Student: How can a nanobody grip a protein face that mixes positively charged arginines and lysines with aromatic rings and small greasy side chains? The target is a putative Rickettsia 17 kDa surface antigen from Rhodospirillales, possibly just one domain of it.

Target sequence: MDAADNAGLQGALRQVAAKPVDEVVGWANPDSGKRGAVKILRDGYDSDNRPCREFHSVVILDKLYQHATGFLCRQPDGAWEVADLREFPLFRRPD

Starting nanobody, our first baseline: EVQLLESGGGLVQPGGSLRLSCAASGRSFSLFTLAWFRQAPGKERELVSEIDVFGSTDYADSVKGRFTISRDNSKNTLYLQMNSLKPEDTAVYYCNAEDIFSINGLEYWGQGTLVTVSS

Structure prediction before any mutation:
């Protein structure tokens, strides 16, 4: 992931934090050829009672898919921060 | 669960046109990469065209400039406009939908619609 890829993903995460469960937010980087999508899976709280939203992220480059899940947790300053990111093995879709 | 149903196949003369449709039931198409495949007698199934969730398209070299894939997420329908048809385009055409959020690459197939290009 280059800096523009990361900026696209971070922008999509900020948008999706305000979306209903299962509503998709996408991003793309034409220079790298990467694109991705994120959606919220469920709402809950962490061990400090901070509001958290579990998300599913996929990053796509051609036939390569990188899935991840994690949590967006509300911080005291009002920002959402990513926690507990779990990346799945890289998946190559057949040609 | 998603069920896919193709329509629009038939017999057409060389140089003619057909429009294939694939209607989905169950889940919204908005989460799927959609594709048309075809299989001619005695040949392996081949990718004809695909369109991703963002509308970006790709085509097999043999159909570029003649076929146009499109999707209408509000109608849960995938289309293939086929122009300048050739006998080599004769095949059963299949609709394919792949869930981009499935870690295992879950995909669904229609039953196919026959296209015959012959004089």
């Amino acid at each position: 992931m280059d800096a523009a890829d990361n900026a696209g993903l971070q922008g999509a995460l900020r948008q999706v934090a305000a979306k209903p469960v299962d509503e998709v937010v996408g991003w793309a980087n034409p220079d790298s050829g990467k694109r991705g999508a994120v959606k919220i899976l469920r709402d809950g709280y962490d061990s400090d009672n901070r509001p958290c939203r579990e998300f599913h992220s996929v990053v796509i480059l051609d036939k390569l898919y990188q899935h991840a899940t994690g949590f967006l947790c509300r911080q005291p300053d009002g920002a959402w921060e990513v926690a507990d990111l779990r990346e799945f093995p890289l998946f190559r879709r057949p040609d | 669960e998603v069920q896919l149903l193709e329509s629009g196949g038939g017999l057409v003369q060389p140089g003619g046109s057909l429009r294939l449709s694939c209607a989905a039931s169950g889940r919204s198409f908005s989460l799927f990469t959609l594709a048309w495949f075809r299989q001619a007698p005695g040949k392996e199934r081949e990718l004809v065209s695909e369109i991703d969730v963002f509308g970006s398209t790709d085509y097999a070299d043999s159909v570029k400039g003649r076929f146009t894939i499109s999707r209408d997420n509000s109608k849960n329908t995938l289309y293939l406009q086929m122009n300048s048809l050739k006998p080599e385009d004769t095949a059963v055409y299949y609709c394919n939908a792949e869930d981009i959020f499935s870690i295992n690459g879950l995909e669904y197939w229609g039953q196919g619609t026959l296209v015959t290009v012959s004089s």

Tutor: It has to cover nonpolar surface without leaving buried charges unpaired. All the structures and binding effects we discuss come from computation, not measurement. Numbering runs sequentially along each chain and follows no antibody scheme.

Student: In the binder's CDR3 loop, Phe101 lies against target Val24, Ala37, Val38, Lys39, His56 and Val58, and Ile103 against target His67 and Phe88. Does Phe101Met + Ile103Leu disrupt association?

Tutor: Yes, predicted association is disrupted, so the baseline stays. The variant has no reliable pose. Perhaps this interface depends on the broad phenylalanine ring, but the pair cannot be separated.

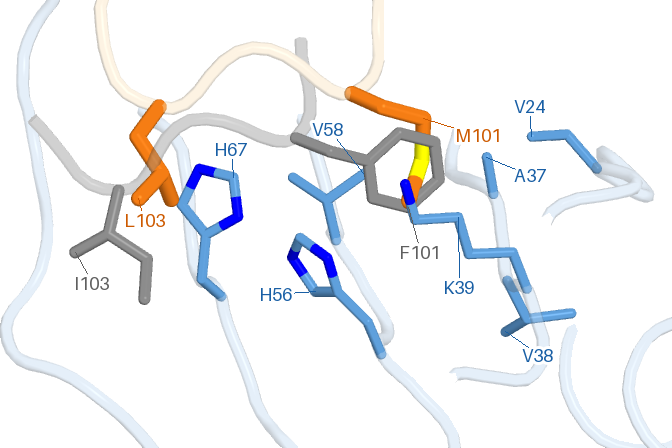
Phe101Met + Ile103Leu near target Ala37, Lys39, His56 and His67, with old side chains gray, new ones orange and target residues blue. Only one of the repeated predictions is pictured each time, with dashes for its possible hydrogen bonds; only those that persist from model to model count as bonds in the text.

Student: Binder Phe54, in CDR2, rests on target Arg35. In CDR3, Asn96 has no steady partner and Glu98 forms a salt bridge with target Arg93. Does Phe54Trp + Asn96Gln + Glu98Tyr leave affinity intact?

Tutor: Predicted affinity actually increases, making this the baseline. Trp54 covers target Arg35, Gly36 and Ile60, Gln96 hydrogen-bonds to Arg93, and Tyr98 lies against Tyr65, Phe91 and Arg93. Binder Ser102 gains a backbone hydrogen bond to target His67, and binder Ile103 reaches target His56. Broader packing plausibly outweighs the lost salt bridge, though the credit is shared.

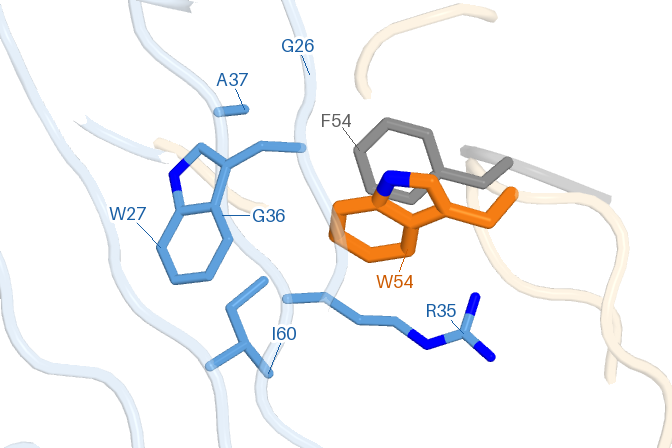
Phe54Trp beside target Trp27, Arg35, Gly36 and Ile60.

Student: On this baseline, binder Phe101 has its original contacts and Ile103 touches target His56, His67 and Phe88. Should Phe101Met + Ile103Leu be avoided here?

Tutor: No, it boosts predicted binding, and both substitutions carry forward. Met101 fits against target Ala37, Val38, Lys39 and His56, and Leu103 against His56, Thr69 and Phe88. The binder's Ser102 hydrogen bond goes, but its Thr33 gains target Tyr65 and Arg93, and its Phe37 gains target Pro94. The same pair now has the opposite effect, perhaps because the preceding substitutions anchor the binder while the loop resettles.

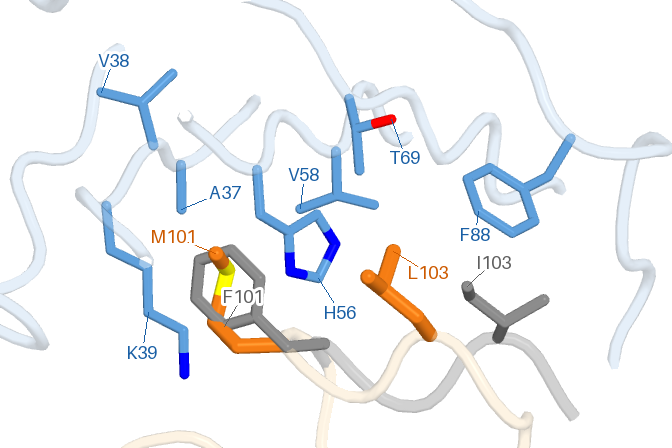
Phe101Met + Ile103Leu among target Ala37, Lys39, His56, Thr69 and Phe88.

Student: Binder Gly105 in CDR3 makes no steady contact. Does Gly105Val disrupt association?

Tutor: No, modelled association is promoted, and Val105 joins the baseline. It meets target Phe91, while binder Met101 gains a backbone hydrogen bond to target Lys39 and binder Glu50 packs against target Lys63. Valine probably helps by covering an aromatic ring and stiffening the loop.

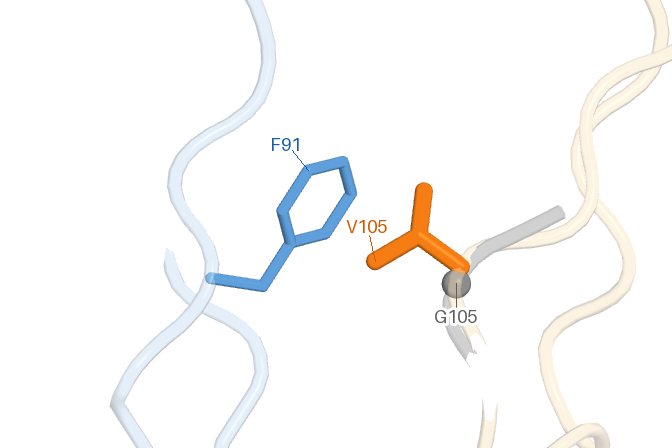
Gly105Val beside target Phe91.

Student: Binder Ile100 leans on target Tyr65. Does Ile100Val leave affinity intact?

Tutor: No, computed affinity drops, so isoleucine stays. Valine still touches Tyr65, but binder Asp52 loses its salt bridge to target Arg35. The shorter side chain may shift how the binder sits, though local contacts do not explain that distant loss.

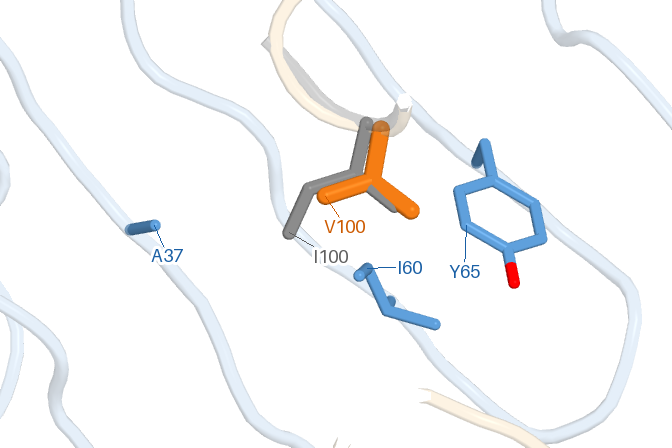
Ile100Val near target Ala37, Ile60 and Tyr65.

Student: Binder Glu50 forms salt bridges with target Lys63 and Arg93, Asp52 forms one with Arg35, and Ile100 touches Tyr65. Should Glu50Asp + Asp52Ser + Ile100Arg be avoided?

Tutor: Yes, predicted binding drops sharply, with no dependable pose. Shortening one acid, removing another and adding a positive charge could each be costly against this basic surface.

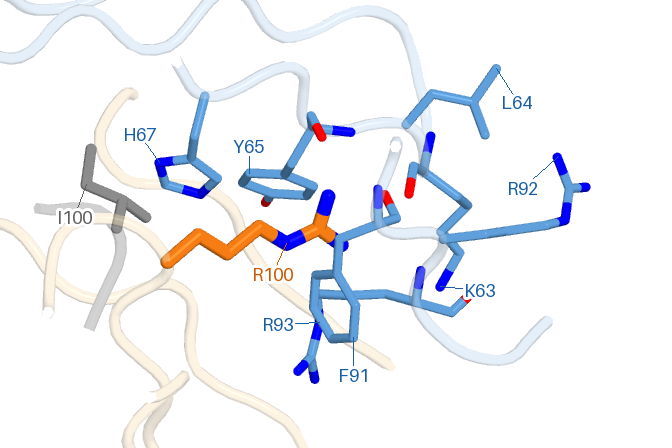
Ile100Arg laid onto the baseline pose, near target Lys63, Tyr65, Phe91 and Arg93.

Student: Binder Trp54 covers target Arg35, Gly36 and Ile60. Tyr98 touches target Tyr65, Phe91 and Arg93, and by now also hydrogen-bonds to His67. Does Trp54Phe + Tyr98Glu disrupt association?

Tutor: Yes, predicted association is badly disrupted, and the pose becomes uncertain. Both are starting residues, so the later CDR3 substitutions may depend on one or both of the rings they replace.

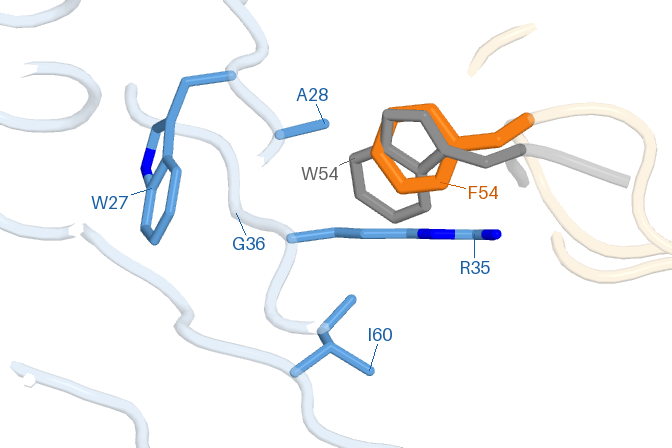
Trp54Phe beside target Trp27, Arg35, Gly36 and Ile60.

Student: Take those same binder rings, plus Asp52, the partner of target Arg35. Does Asp52Ser + Trp54Phe + Tyr98Lys leave affinity intact?

Tutor: No, expected affinity falls steeply, and no clear binding arrangement emerges. Arg35 would lose its countercharge and some cover, while the new lysine could repel target Arg93.

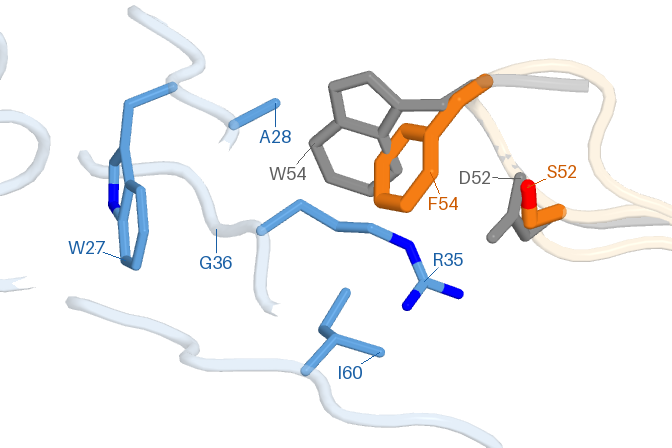
Trp54Phe and Asp52Ser laid onto the baseline pose, near target Arg35, Gly36 and Ile60.

Student: Binder Glu50 pairs with target Lys63 and Arg93, and Trp54 lies over target Arg35. Should Glu50Trp + Trp54Asp be avoided?

Tutor: Yes, modelled binding drops heavily, leaving no trustworthy pose. An acid and a ring remain, but placement seems to matter: tryptophan cannot balance those positive charges, and aspartate offers little surface for target Ile60.

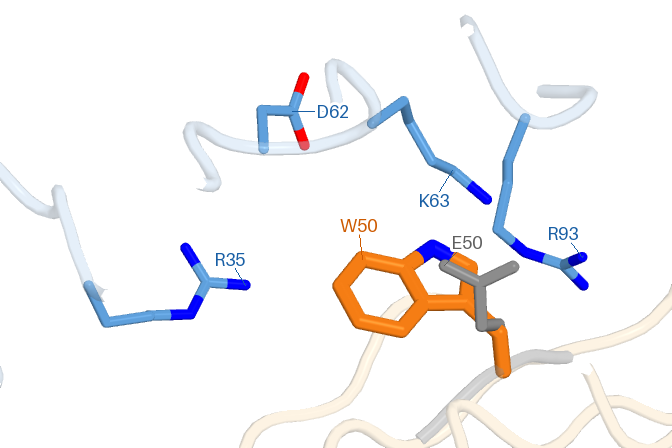
Glu50Trp laid onto the baseline pose, near target Arg35, Lys63 and Arg93.

Student: Binder Ile100 touches target Tyr65, Ser102 only grazes His56 and His67, and Leu103 meets His56, Thr69 and Phe88. Does Ile100Val + Ser102Ala + Leu103Ile disrupt association?

Tutor: Yes, computed association is severely disrupted, without a settled pose. Val100 is already unfavorable alone, and the other changes may compound it by altering the loop's shape.

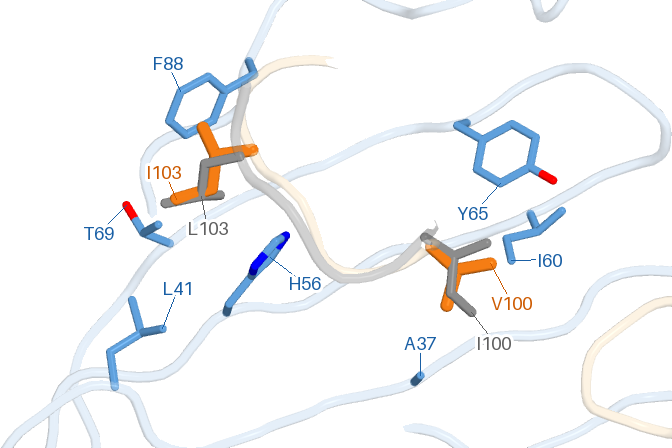
Ile100Val and Leu103Ile near target His56, Tyr65, Thr69 and Phe88.

Student: Binder Gln96 hydrogen-bonds to target Arg93. Does Gln96Ala leave affinity intact?

Tutor: No, predicted affinity plunges, and the binder cannot be placed with confidence. This single substitution shows that the position matters. Glutamine probably holds Arg93 in place, with a reach that alanine lacks and the original asparagine apparently lacks too.

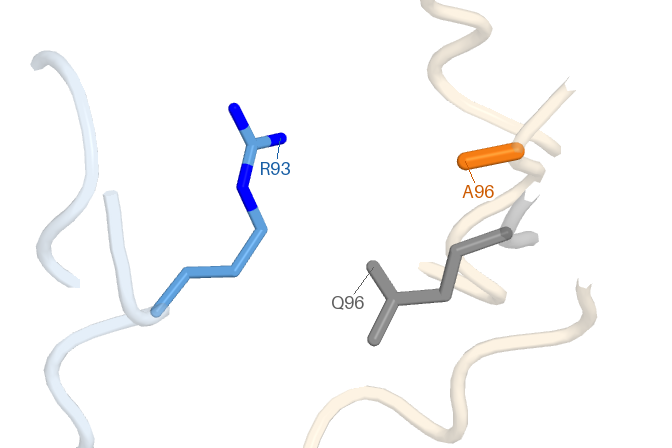
Gln96Ala beside target Arg93.

Student: Binder Tyr98 and Val105 both touch target Phe91, and Leu103 touches Phe88. Should Tyr98Glu + Leu103Val + Val105Gly be avoided?

Tutor: Yes, expected binding drops greatly, and no convincing pose remains. All three remove nonpolar surface, likely uncovering the target's aromatic patch.

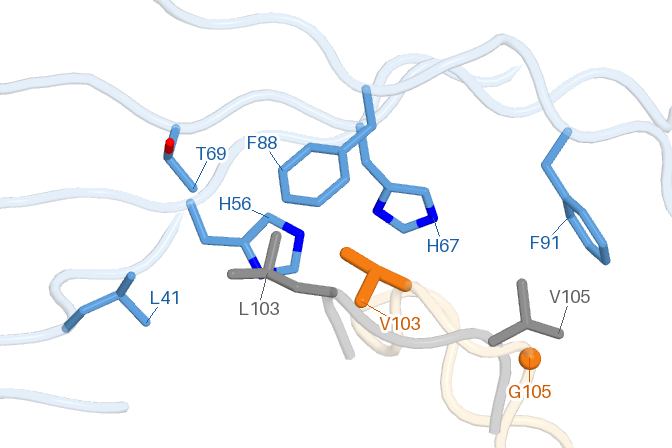
Leu103Val and Val105Gly near target His56, Thr69, Phe88 and Phe91.

Student: Binder Met101 lies along target Ala37, Val38 and Lys39 and against His56, while Ser102 brushes His56 and His67. Does Met101Ile + Ser102Asn disrupt association?

Tutor: Yes, modelled association is strongly disrupted, and the pose is unresolved. Isoleucine branches next to the backbone and might hinder the hydrogen bond to Lys39, though asparagine could also crowd the histidines.

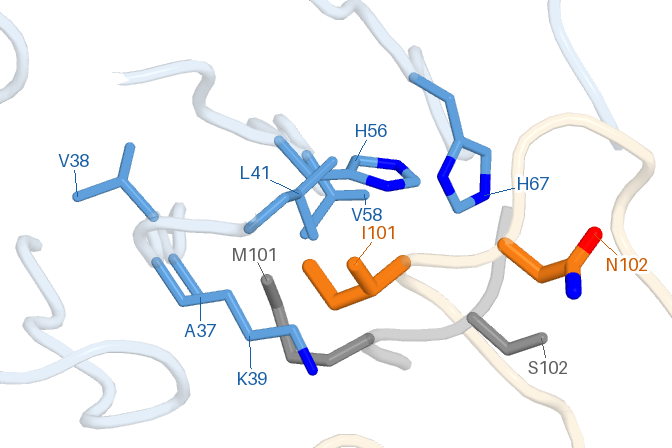
Met101Ile + Ser102Asn near target Ala37, Lys39, His56 and His67.

Student: Binder Leu103 sits against target His56, Thr69 and Phe88. Does Leu103His leave affinity intact?

Tutor: No, computed affinity drops. Histidine keeps His56 and Phe88 but trades Thr69 for His67. The binder also loses its Asp52 salt bridge, its Met101 backbone hydrogen bond and Trp54's contact with target Gly36. A flat, polar ring may fit less well here and displace the binder.

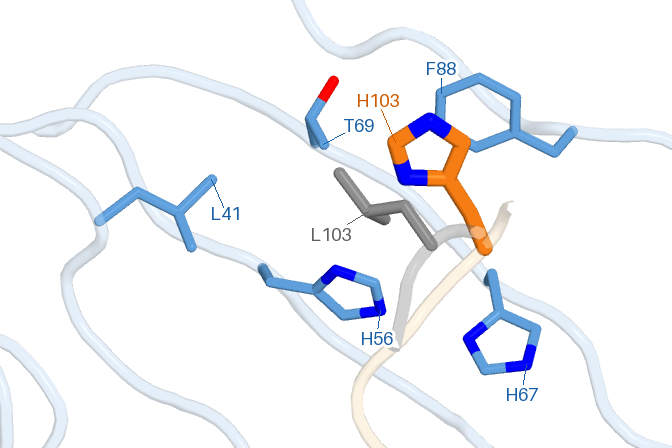
Leu103His among target His56, His67, Thr69 and Phe88.

Student: In CDR1, binder Leu31 touches target Val24 and Ala35 skims target Arg93. Binder Glu50 pairs with Lys63 and Arg93. Should Leu31Thr + Ala35Phe + Glu50Gln be avoided?

Tutor: Yes, predicted binding drops steeply, with no reliable placement. Glutamine cannot form salt bridges, phenylalanine may crowd Arg93, and threonine offers Val24 less cover. Any of these could be responsible.

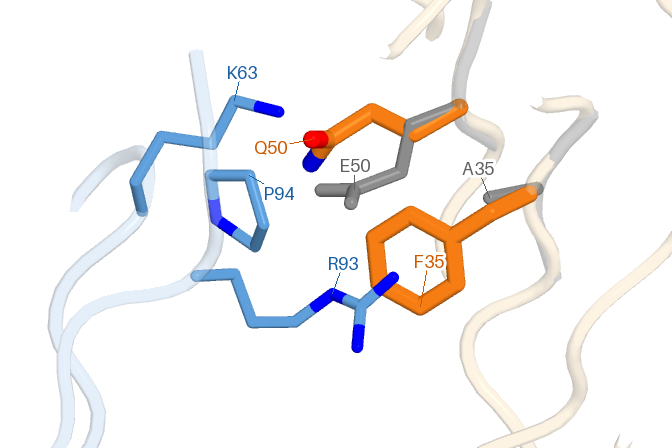
Glu50Gln and Ala35Phe laid onto the baseline pose, near target Lys63, Arg93 and Pro94.

Student: Binder Tyr98 and Ile100 share target Tyr65, and Leu103 rests on target Phe88. Does Tyr98Gly + Ile100Asn + Leu103Pro disrupt association?

Tutor: Yes, predicted association is greatly disrupted, and there is no firm pose. Much of the loop's hydrophobic surface disappears, and glycine and proline probably reshape its backbone.

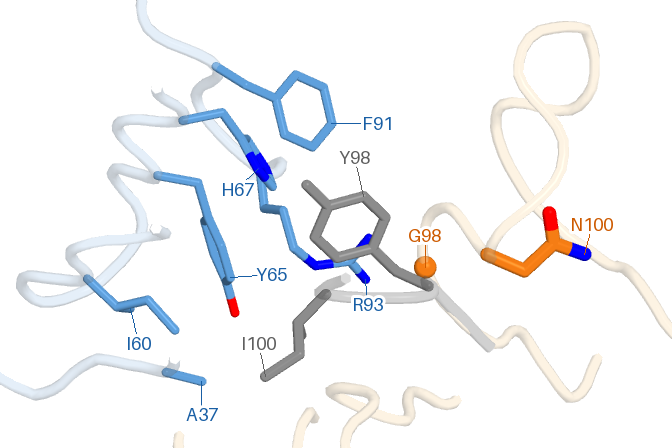
Ile100Asn and Tyr98Gly laid onto the baseline pose, near target Tyr65, His67, Phe91 and Arg93.

Student: Binder Leu31 touches target Val24, Ile100 touches Tyr65, and Ser102 sits at the edge of His56 and His67. Does Leu31Ile + Ile100Leu + Ser102Asn leave affinity intact?

Tutor: No, modelled affinity falls a long way, and the pose is doubtful. Two substitutions only move a branch, so shape may be critical. Yet Asn102 also appears in an earlier unfavorable variant and could be the cause.

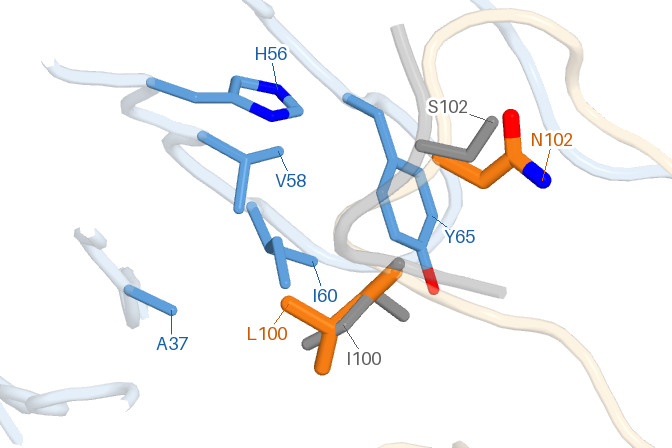
Ile100Leu and Ser102Asn near target His56, Val58, Ile60 and Tyr65.

Student: Binder Met101 contacts target Ala37, Val38, Lys39 and His56, with its backbone bonded to Lys39. Should Met101Leu be avoided?

Tutor: Yes, computed binding drops sharply. Leucine keeps the hydrogen bond and trades target Val38 for Val24 and Val58, while binder Val105 loses target Phe91. Those contacts hardly explain so large a fall. Possibly this version of the loop needs methionine's flexibility.

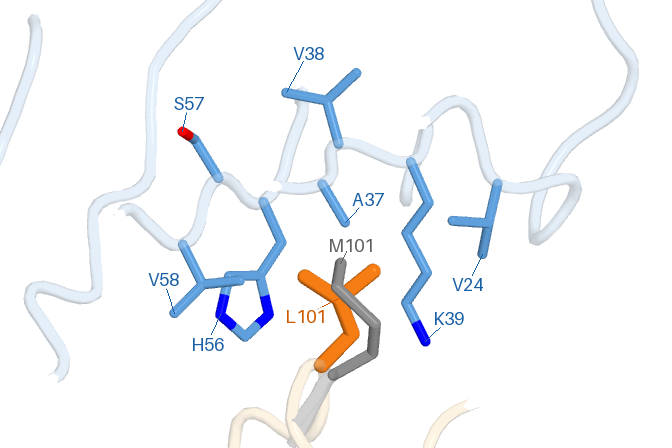
Met101Leu among target Val24, Ala37, Val38, Lys39, His56 and Val58.

Student: Which design comes out best overall?

Tutor: The baseline carrying Phe54Trp + Asn96Gln + Glu98Tyr + Phe101Met + Ile103Leu + Gly105Val. Its interface is modelled with confidence, and it is predicted to bind far better than the start.

Final sequence: EVQLLESGGGLVQPGGSLRLSCAASGRSFSLFTLAWFRQAPGKERELVSEIDVWGSTDYADSVKGRFTISRDNSKNTLYLQMNSLKPEDTAVYYCQAYDIMSLNVLEYWGQGTLVTVSS

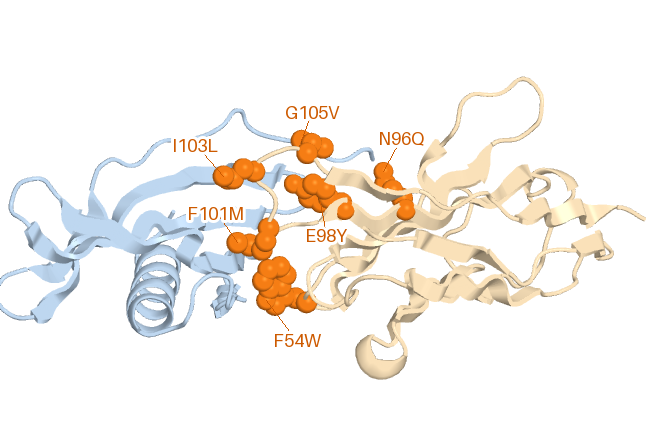
The whole final complex, with the target pale blue, the binder pale orange and side chains that differ from the start as orange spheres.

Student: So what does this target want from a binder?

Tutor: The predictions favor a closely fitted hydrophobic CDR3 alongside partners for the target's positive charges. On the binder, that means flexible Met101 along target Ala37 to Lys39, Ile100 on Tyr65, Leu103 on Phe88 and Val105 on Phe91. They also favor a long hydrogen-bonding side chain, Gln96, at target Arg93. Substitutions made singly support each of these positions.

The case for large rings, binder Trp54 over target Arg35 and Tyr98 among target Tyr65, Phe91 and Arg93, rests on combined substitutions. So does the case for the acids Glu50 and Asp52. Binder Asp58 and Glu107 add salt bridges to target Lys63 and Arg93, though no variant probes them.

The predictions argue against stripping acids, adding positive charge, shrinking those rings or making the loop's greasy contacts polar. Even conservative swaps can be costly, and a substitution's value can reverse when other positions change.